Designing an antibody against an MmcQ/YjbR family protein

A tryptophan in a loop just beyond a strand was the most distinctive residue of this site on an MmcQ/YjbR family DNA-binding protein. The binder was an antibody Fv. Nothing was measured at the bench: the structures and every effect on binding were predictions.

Target: MPLNSDDARRIALALPGAFEKLAWGLPTFRVEGGKVFASLDDSDTVLGVKCPQEDRAELIAAEPEKFFLREGHDDRYPWLRVRLGALDDEQELAAILADSWRQAAPKRLVAEHPETGSM

Starting binder: VH: EVQLVESGGGLVKPGGSLKLSCTASGFTFSDYDMSWVRQTPEKRLEWVAFILAESLKIYYPDTVKGRFTISRDNAENTLYLQMSSLKSEDTAIYYCARANPYGFDYWGLGTTLTVSS VL: DIQMTQSPSSLSASLGGRVTITCKASQDIDDFLAWYQHKPGKGPRLLIHYASYLGPGIPSRFSGSGSGRDYSFSISNLEPEDVATYYCLQGVGDFSFGAGTKLELK

Predicted complex (target, then binder):
């Protein structure tokens, strides 16, 4: 079954210290004491996550059906767009969200959860 | 080139109505959230309405809720603000603004509404 | 519901100088803050978004910093074109602006 925004919200909010906050009219997910690590678009089909710019170029090249950039929005910001319906399963979505969480969370919290977002 | 051109401002008596329009060009209008923001005579900026691009969810501050209606026509690349029950406090320059997940990135030049008895 | 306290309300500085403007939010806004330049007869121009990222085509002499509730905006190497009013905007929940800072050159 295709993954959707409810799946993404549930998985994001299960991460340590995560909470949901509206920003610029859209749902965002942030870590207590940290930064935003995910967003949902207006269509409920696209997830935004933190991703270093060099890594995202490789991801988009390898799997363009899953990953993309929003033209004119993401190019200066380390962010990646993910098509939820193109993901293989919930475990893939959880890995994407956990990796982003690790980039946004305070170092102390990351150290307390070494298995979250590690590969 | 992104352009936003507001029109429809004018002089209106208290209790009156007016509809503002904003014509967009230079970008795919249907991909962007849109907003109306006004500048009061005291030079304060106040957000007055916001509409999402796809779901068309709408947000208003309490100061205009029930009196103002934002709408959009994606086929005509046009944003609207229907204002009713106008008050002297609504006197302002009204700006059309394009939104993205990072803020309001492009604004028009504004159109002036004066509400005066 | 979030109030933005911007200071100072006006300031005067010399060409080539540096100025700093602050905004304090009544609640934590998680870096969802933008800075705008506004000149009479024109629409506001986005300078900084997400507290510290330059808008498209904005020169690096503009900068932003801060976190939580406390944010700062600076202009270095002031030029005549920088004469304007500057505003912060927060986008958490709703949208609210600071009261503005009028910048003049000496």
């Amino acid at each position: 079954m295709p993954l959707n925004s409810d799946d993404a919200r549930r998985i994001a909010l299960a991460l340590p210290g995560a909470f949901e906050k509206l920003a610029w009219g859209l749902p965002t997910f942030r870590v207590e004491g940290g930064k935003v690590f995910a967003s949902l678009d207006d269509s409920d089909t696209v997830l935004g996550v933190k991703c270093p710019q060099e890594d995202r170029a490789e991801l988009i090249a390898a799997e363009p059906e899953k990953f993309f950039l929003r033209e004119g929005h993401d190019d200066r910001y380390p962010w990646l767009r993910v098509r939820l319906g193109a993901l293989d399963d919930e475990q893939e979505l959880a890995a994407i969200l956990a990796d982003s969480w690790r980039q946004a969370a305070p170092k102390r919290l990351v150290a307390e959860h070494p298995e979250t977002g590690s590969m | 080139e992104v352009q936003l051109v507001e029109s429809g401002g004018g002089l209106v008596k208290p209790g009156g109505s007016l509809k503002l329009s904003c014509t967009a060009s230079g970008f795919t209008f249907s991909d962007y959230d849109m907003s109306w923001v006004r500048q009061t005579p005291e030079k304060r900026l106040e957000w007055v309405a916001f509409i999402l691009a796809e779901s068309l969810k709408i947000y208003y501050p309490d100061t205009v809720k029930g009196r103002f209606t934002i709408s959009r026509d994606n086929a005509e690349n046009t944003l609207y603000l229907q204002m009713s029950s106008l008050k002297s406090e609504d006197t302002a320059i009204y700006y059309c603004a394009r939104a993205n997940p990072y803020g309001f990135d492009y604004w028009g030049l504004g159109t002036t509404l004066t509400v005066s008895s | 519901d979030i109030q933005m306290t911007q200071s100072p309300s006006s300031l005067s500085a010399s060409l080539g100088g540096r100025v700093t403007i602050t905004c304090k939010a009544s609640q934590d806004i998680d870096d969802f803050l933008a800075w705008y330049q506004h000149k009479p007869g024109k629409g506001p121009r986005l300078l900084i978004h997400y507290a510290s990222y330059l808008g498209p085509g904005i020169p690096s002499r503009f900068s932003g910093s801060g976190s939580g509730r406390d944010y700062s905006f600076s202009i270095s190497n002031l030029e005549p074109e920088d004469v304007a009013t500057y505003y912060c905007l927060q986008g958490v929940g709703d949208f609210s602006f600071g009261a503005g800072t009028k910048l003049e050159l000496k």

Numbering runs sequentially along each chain, not by an antibody scheme. H: and L: mark the heavy and light chains, and unprefixed residues belong to the target. Each candidate was made from, and compared with, the current lead, initially the starting binder.

The first candidate was H:G103N + L:F32G. H:Gly103 in CDR-H3 grazed the tryptophan, Trp24, while L:Phe32 in CDR-L1 lay against Ala23, Thr28 and Val36. The pair was computed to be strongly unfavorable. No reliable pose emerged, but losing the ring probably left a hollow, and asparagine may have crowded Trp24.

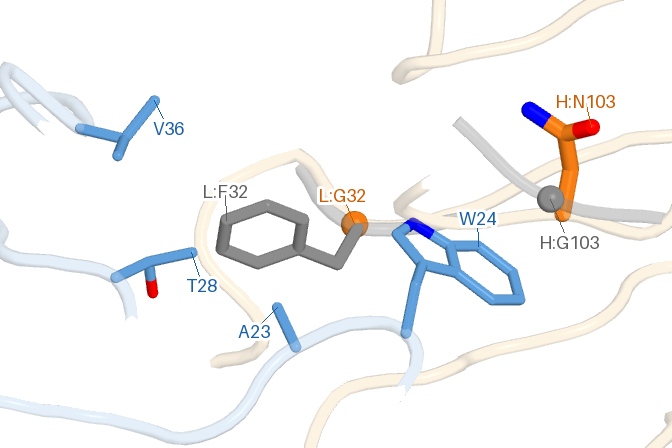
L:F32G and H:G103N are laid onto the earlier pose near Ala23, Trp24 and Val36, with old side chains gray, new ones orange and target residues blue. These views use one predicted model apiece and draw its polar contacts as dashes; the text follows the consensus of the predictions, so the two can differ.

Next came H:L52N + L:G91F. H:Leu52 in CDR-H2 rested on Leu26 and Asp42, and L:Gly91 in CDR-L3 shared a backbone hydrogen bond with Trp24. The computed effect was very unfavorable, and the binding mode was uncertain. Asparagine would suit Leu26 poorly, and a close backbone pairing may leave little room for a ring.

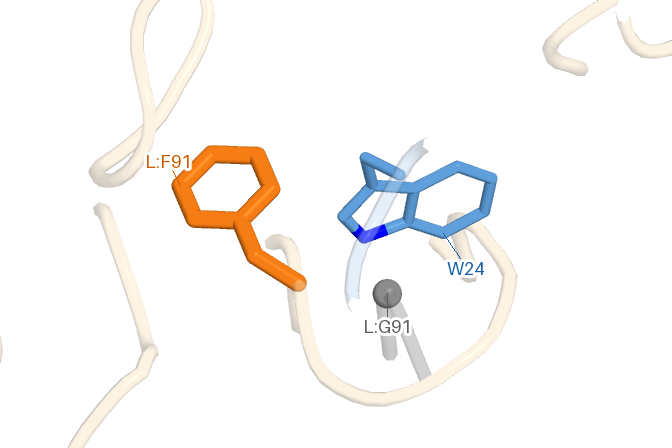
L:G91F is shown beside Trp24.

L:F32M + L:G91A changed both the ring covering Ala23, Thr28 and Val36 and the glycine bonded to Trp24. These swaps were computed to be highly unfavorable, with no dependable placement. Even a methyl group may have been too much at L:91, although flexible methionine could equally have been a poor substitute for a flat ring.

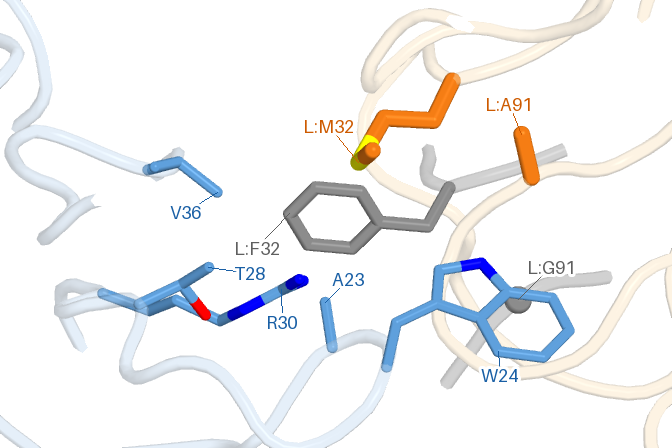
L:F32M and L:G91A appear with Ala23, Trp24, Thr28 and Val36.

In L:G55R + L:G93T, both glycines had made backbone hydrogen bonds, L:Gly55 in CDR-L2 to Arg76 and L:Gly93 in CDR-L3 to Leu22. The result was computed to be unfavorable. Without a trustworthy pose, the reasons were speculative: arginine might repel Arg76, and branched threonine might strain the pairing with Leu22.

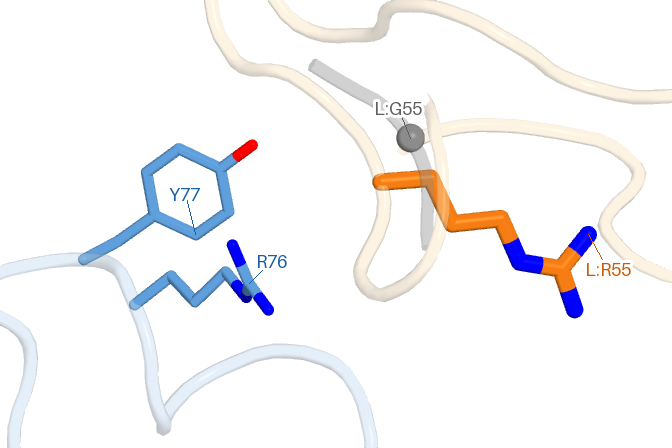
L:G55R is drawn near Arg76 and Tyr77.

H:P101M + L:G91M replaced a CDR-H3 proline and the CDR-L3 glycine, each hydrogen-bonded to Trp24 through backbone. The combination was computed to be sharply unfavorable, and the complex could not be placed with confidence. Suspicion fell on the recurring loss of L:Gly91, though that swap was never tested alone.

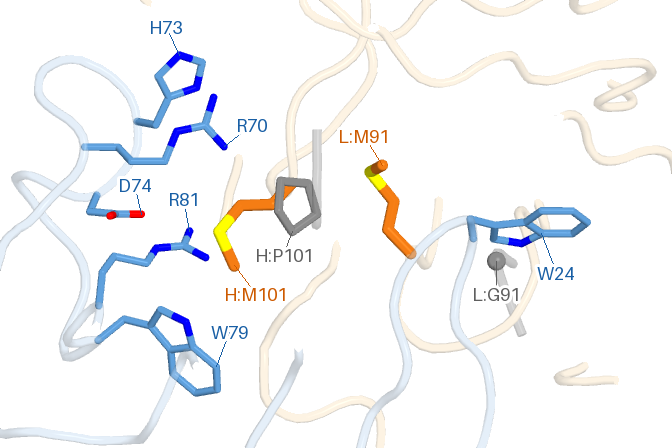
H:P101M and L:G91M are shown with Trp24, Arg70 and His73.

The following candidate was H:E54I + H:P101F. H:Glu54 in CDR-H2 touched Asp42 and Ser43, with a backbone hydrogen bond to Asp42, and H:Pro101 had its bond to Trp24. This pair was computed to be favorable and became the current lead. Isoleucine kept the glutamate's contacts, while phenylalanine kept the Trp24 bond and also reached Arg70 and His73. Elsewhere, L:Asp30 traded its Arg30 salt bridge for contact with Val36, and L:Phe32 left Thr28. Removing a negative charge beside Asp42 and setting a ring against His73 were both plausible sources of the gain.

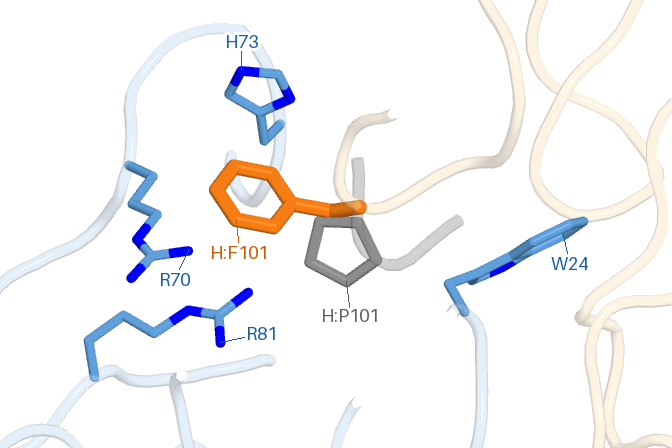
H:P101F appears among Trp24, Arg70, His73 and Arg81.

H:S55K + H:G103I altered a CDR-H2 serine that hydrogen-bonded to Asp42 through both backbone and side chain, and the glycine at the edge of Trp24. Computation rated the change strongly unfavorable and gave no convincing pose. Although lysine complements aspartate in charge, it may not reproduce serine's short-range bond. Isoleucine, like asparagine earlier, may have overfilled H:103.

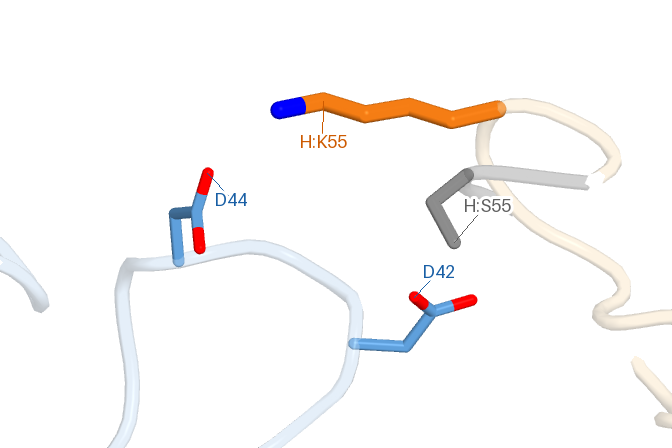
H:S55K is laid onto the earlier pose beside Asp42 and Asp44.

Then came L:Y53I + L:G91Y. L:Tyr53 in CDR-L2 lay against Arg76 and Tyr77 and hydrogen-bonded to the Arg76 backbone, while L:Gly91 still paired with Trp24. The outcome was computed to be very unfavorable. Isoleucine kept the packing but lost the hydrogen bond. L:Tyr91 only brushed Trp24, its backbone bond gone, and CDR-L1 lost contacts with Ala23 and Val36. A side chain at L:91 had probably pushed the loops apart.

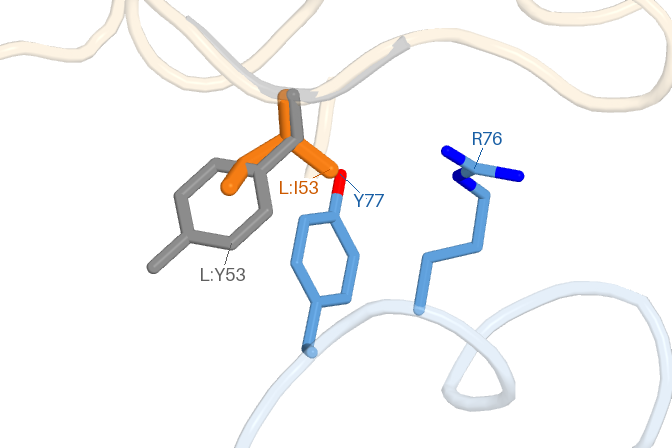
L:Y53I is shown with Arg76 and Tyr77, the old binder laid onto the new pose.

H:Y102F + L:F95I involved a CDR-H3 tyrosine touching His73 and a CDR-L3 phenylalanine touching Trp24. Together the swaps were computed to be unfavorable. Both new residues kept those partners, and H:Phe50 shifted from Gly25 to Trp24. The contacts did not explain the decline, though isoleucine may cover an indole less well than a ring does.

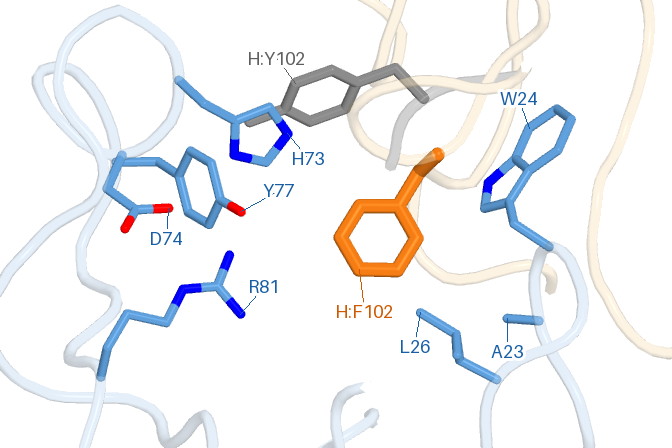
H:Y102F is drawn with Trp24, His73, Asp74 and Tyr77.

H:L52W + L:F95I enlarged the leucine on Leu26 and Asp42 and again replaced the phenylalanine on Trp24. It was computed to be an unfavorable combination. The new tryptophan added contact with Pro27 and a hydrogen bond to the Gly25 backbone, and isoleucine still touched Trp24. Extra contacts thus guaranteed nothing, and the shared L:F95I was the likelier, though unproven, cause.

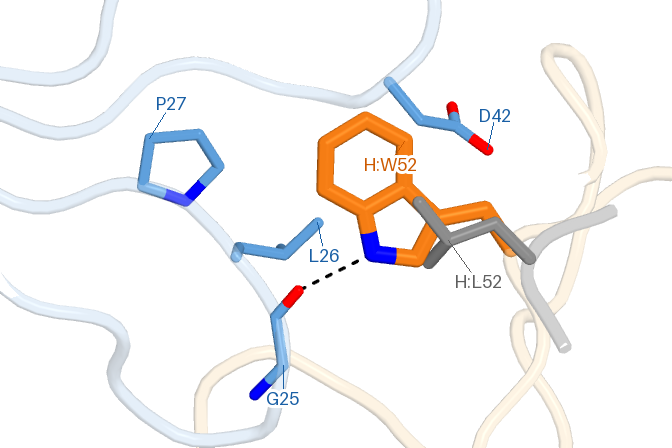
H:L52W appears with Gly25, Leu26, Pro27 and Asp42.

In H:N100Y + L:F32Y, the CDR-H3 asparagine had only skimmed Trp24 and His73, while L:Phe32 now rested on Ala23, Trp24 and Val36. The computed effect was favorable, and this candidate took over as the current lead. H:Tyr100 scarcely met His73, and L:Tyr32 retained only Ala23. However, H:Phe50 moved from Gly25 onto Trp24, and H:Tyr59 gained packing and a hydrogen bond at the Gly25 backbone, while L:Asp30 lost its bond to Val36. The benefit may have been indirect, a reseating around the Trp24 loop that could not be credited to either swap alone.

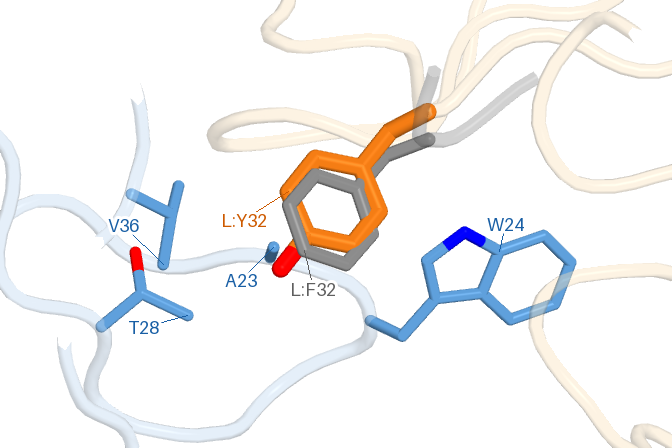
L:F32Y is shown with Ala23, Trp24, Thr28 and Val36.

H:F101Y + H:F104L changed CDR-H3 rings lying on His73 and Trp24, respectively. The pair was computed to be roughly neutral, so the current lead stayed. Both contacts survived, suggesting that H:101 had room for a hydroxyl and that leucine supplied enough nonpolar surface at H:104.

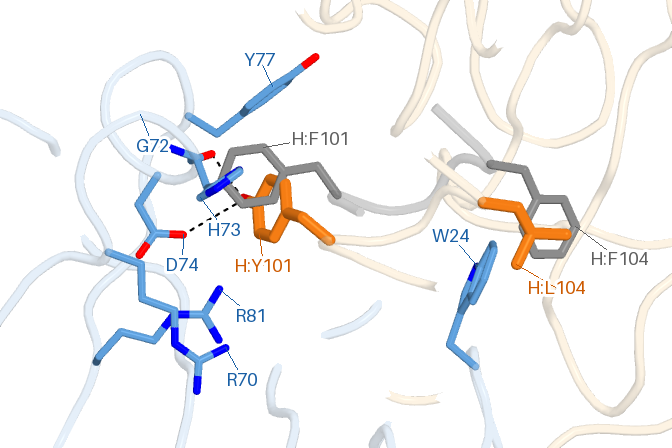
H:F101Y and H:F104L are drawn with Trp24, Arg70 and His73.

H:Y102E + H:F104Y replaced residues that both bordered Trp24 in the current lead. Little difference was computed, and the swaps were not kept. Both new side chains still touched Trp24, and glutamate added a hydrogen bond to His73. L:Asp30 regained its Val36 backbone bond but lost the Arg30 salt bridge, which had re-formed in the current lead. Gains and losses may have cancelled.

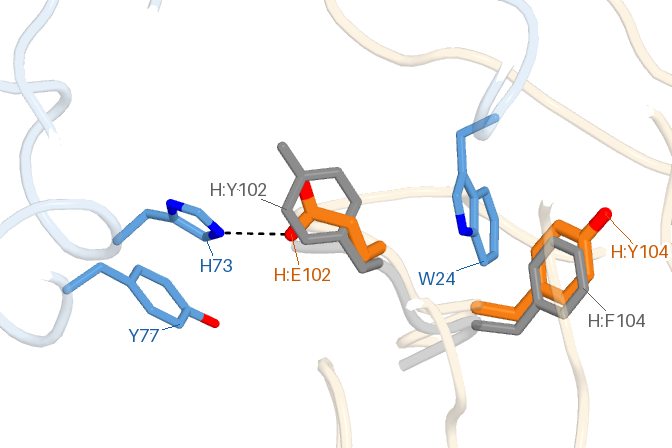
H:Y102E and H:F104Y appear with Trp24, His73 and Tyr77.

L:Y32L + L:L89K changed the tyrosine on Ala23 and a CDR-L3 leucine on Trp24. This was computed to be highly unfavorable. Leucine made only glancing contact with Ala23 and Arg30, while lysine remained against Trp24. Burying a charge there was probably costly, and L:32 had again lost its ring.

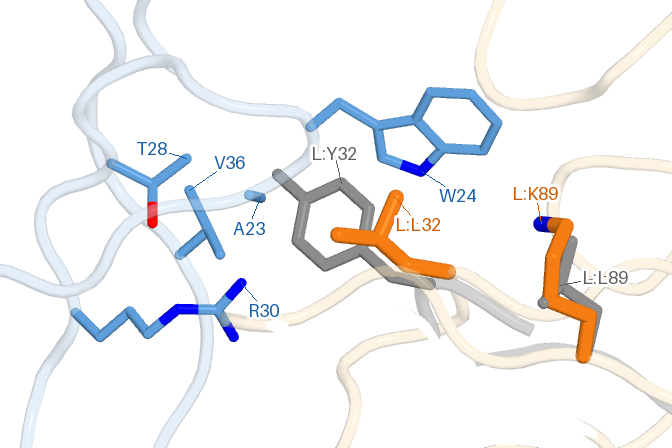
L:Y32L and L:L89K are shown with Ala23, Trp24 and Arg30.

The best design overall carried H:E54I + H:N100Y + H:P101F + L:F32Y. It was computed to be far more favorable than the start, with a confidently predicted interface.

Final binder: VH: EVQLVESGGGLVKPGGSLKLSCTASGFTFSDYDMSWVRQTPEKRLEWVAFILAISLKIYYPDTVKGRFTISRDNAENTLYLQMSSLKSEDTAIYYCARAYFYGFDYWGLGTTLTVSS VL: DIQMTQSPSSLSASLGGRVTITCKASQDIDDYLAWYQHKPGKGPRLLIHYASYLGPGIPSRFSGSGSGRDYSFSISNLEPEDVATYYCLQGVGDFSFGAGTKLELK

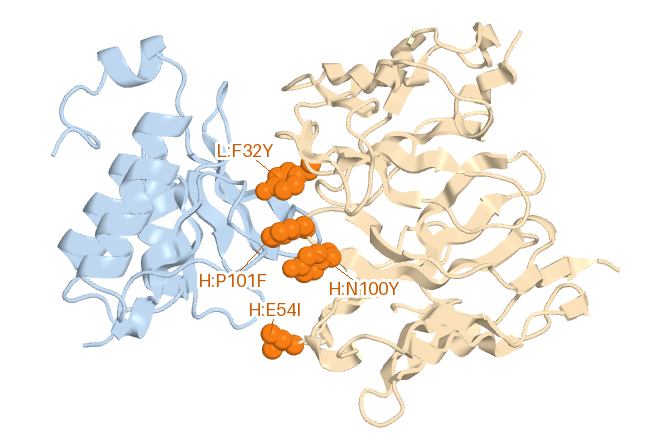
The final complex has the target in pale blue, the binder in pale orange and the changed side chains as orange spheres.

The predictions favored enclosing Trp24 with largely nonpolar residues: H:Phe50, H:Ala99, H:Tyr102, H:Phe104, L:Leu89 and L:Phe95. H:102 and H:104 tolerated some variety. Glycines at L:91 and L:93 paired with the backbone of Trp24 and Leu22, and H:Tyr59 bonded to that of Gly25. Around this core, the preferred designs had aromatic rings at L:32 over Ala23, H:101 against His73 and L:53 beside Arg76 and Tyr77. They met Asp42 with uncharged H:Ile54 and hydrogen-bonding H:Ser55, and Arg30 with aspartates at L:28 and L:30.

Since swaps always came in pairs, each rule remained an inference. The predictions argued most consistently against any side chain at L:91, added bulk at H:103, and losing the ring at L:32 or L:95. More tentatively, they disfavored positive charges at L:89, L:55 and H:55.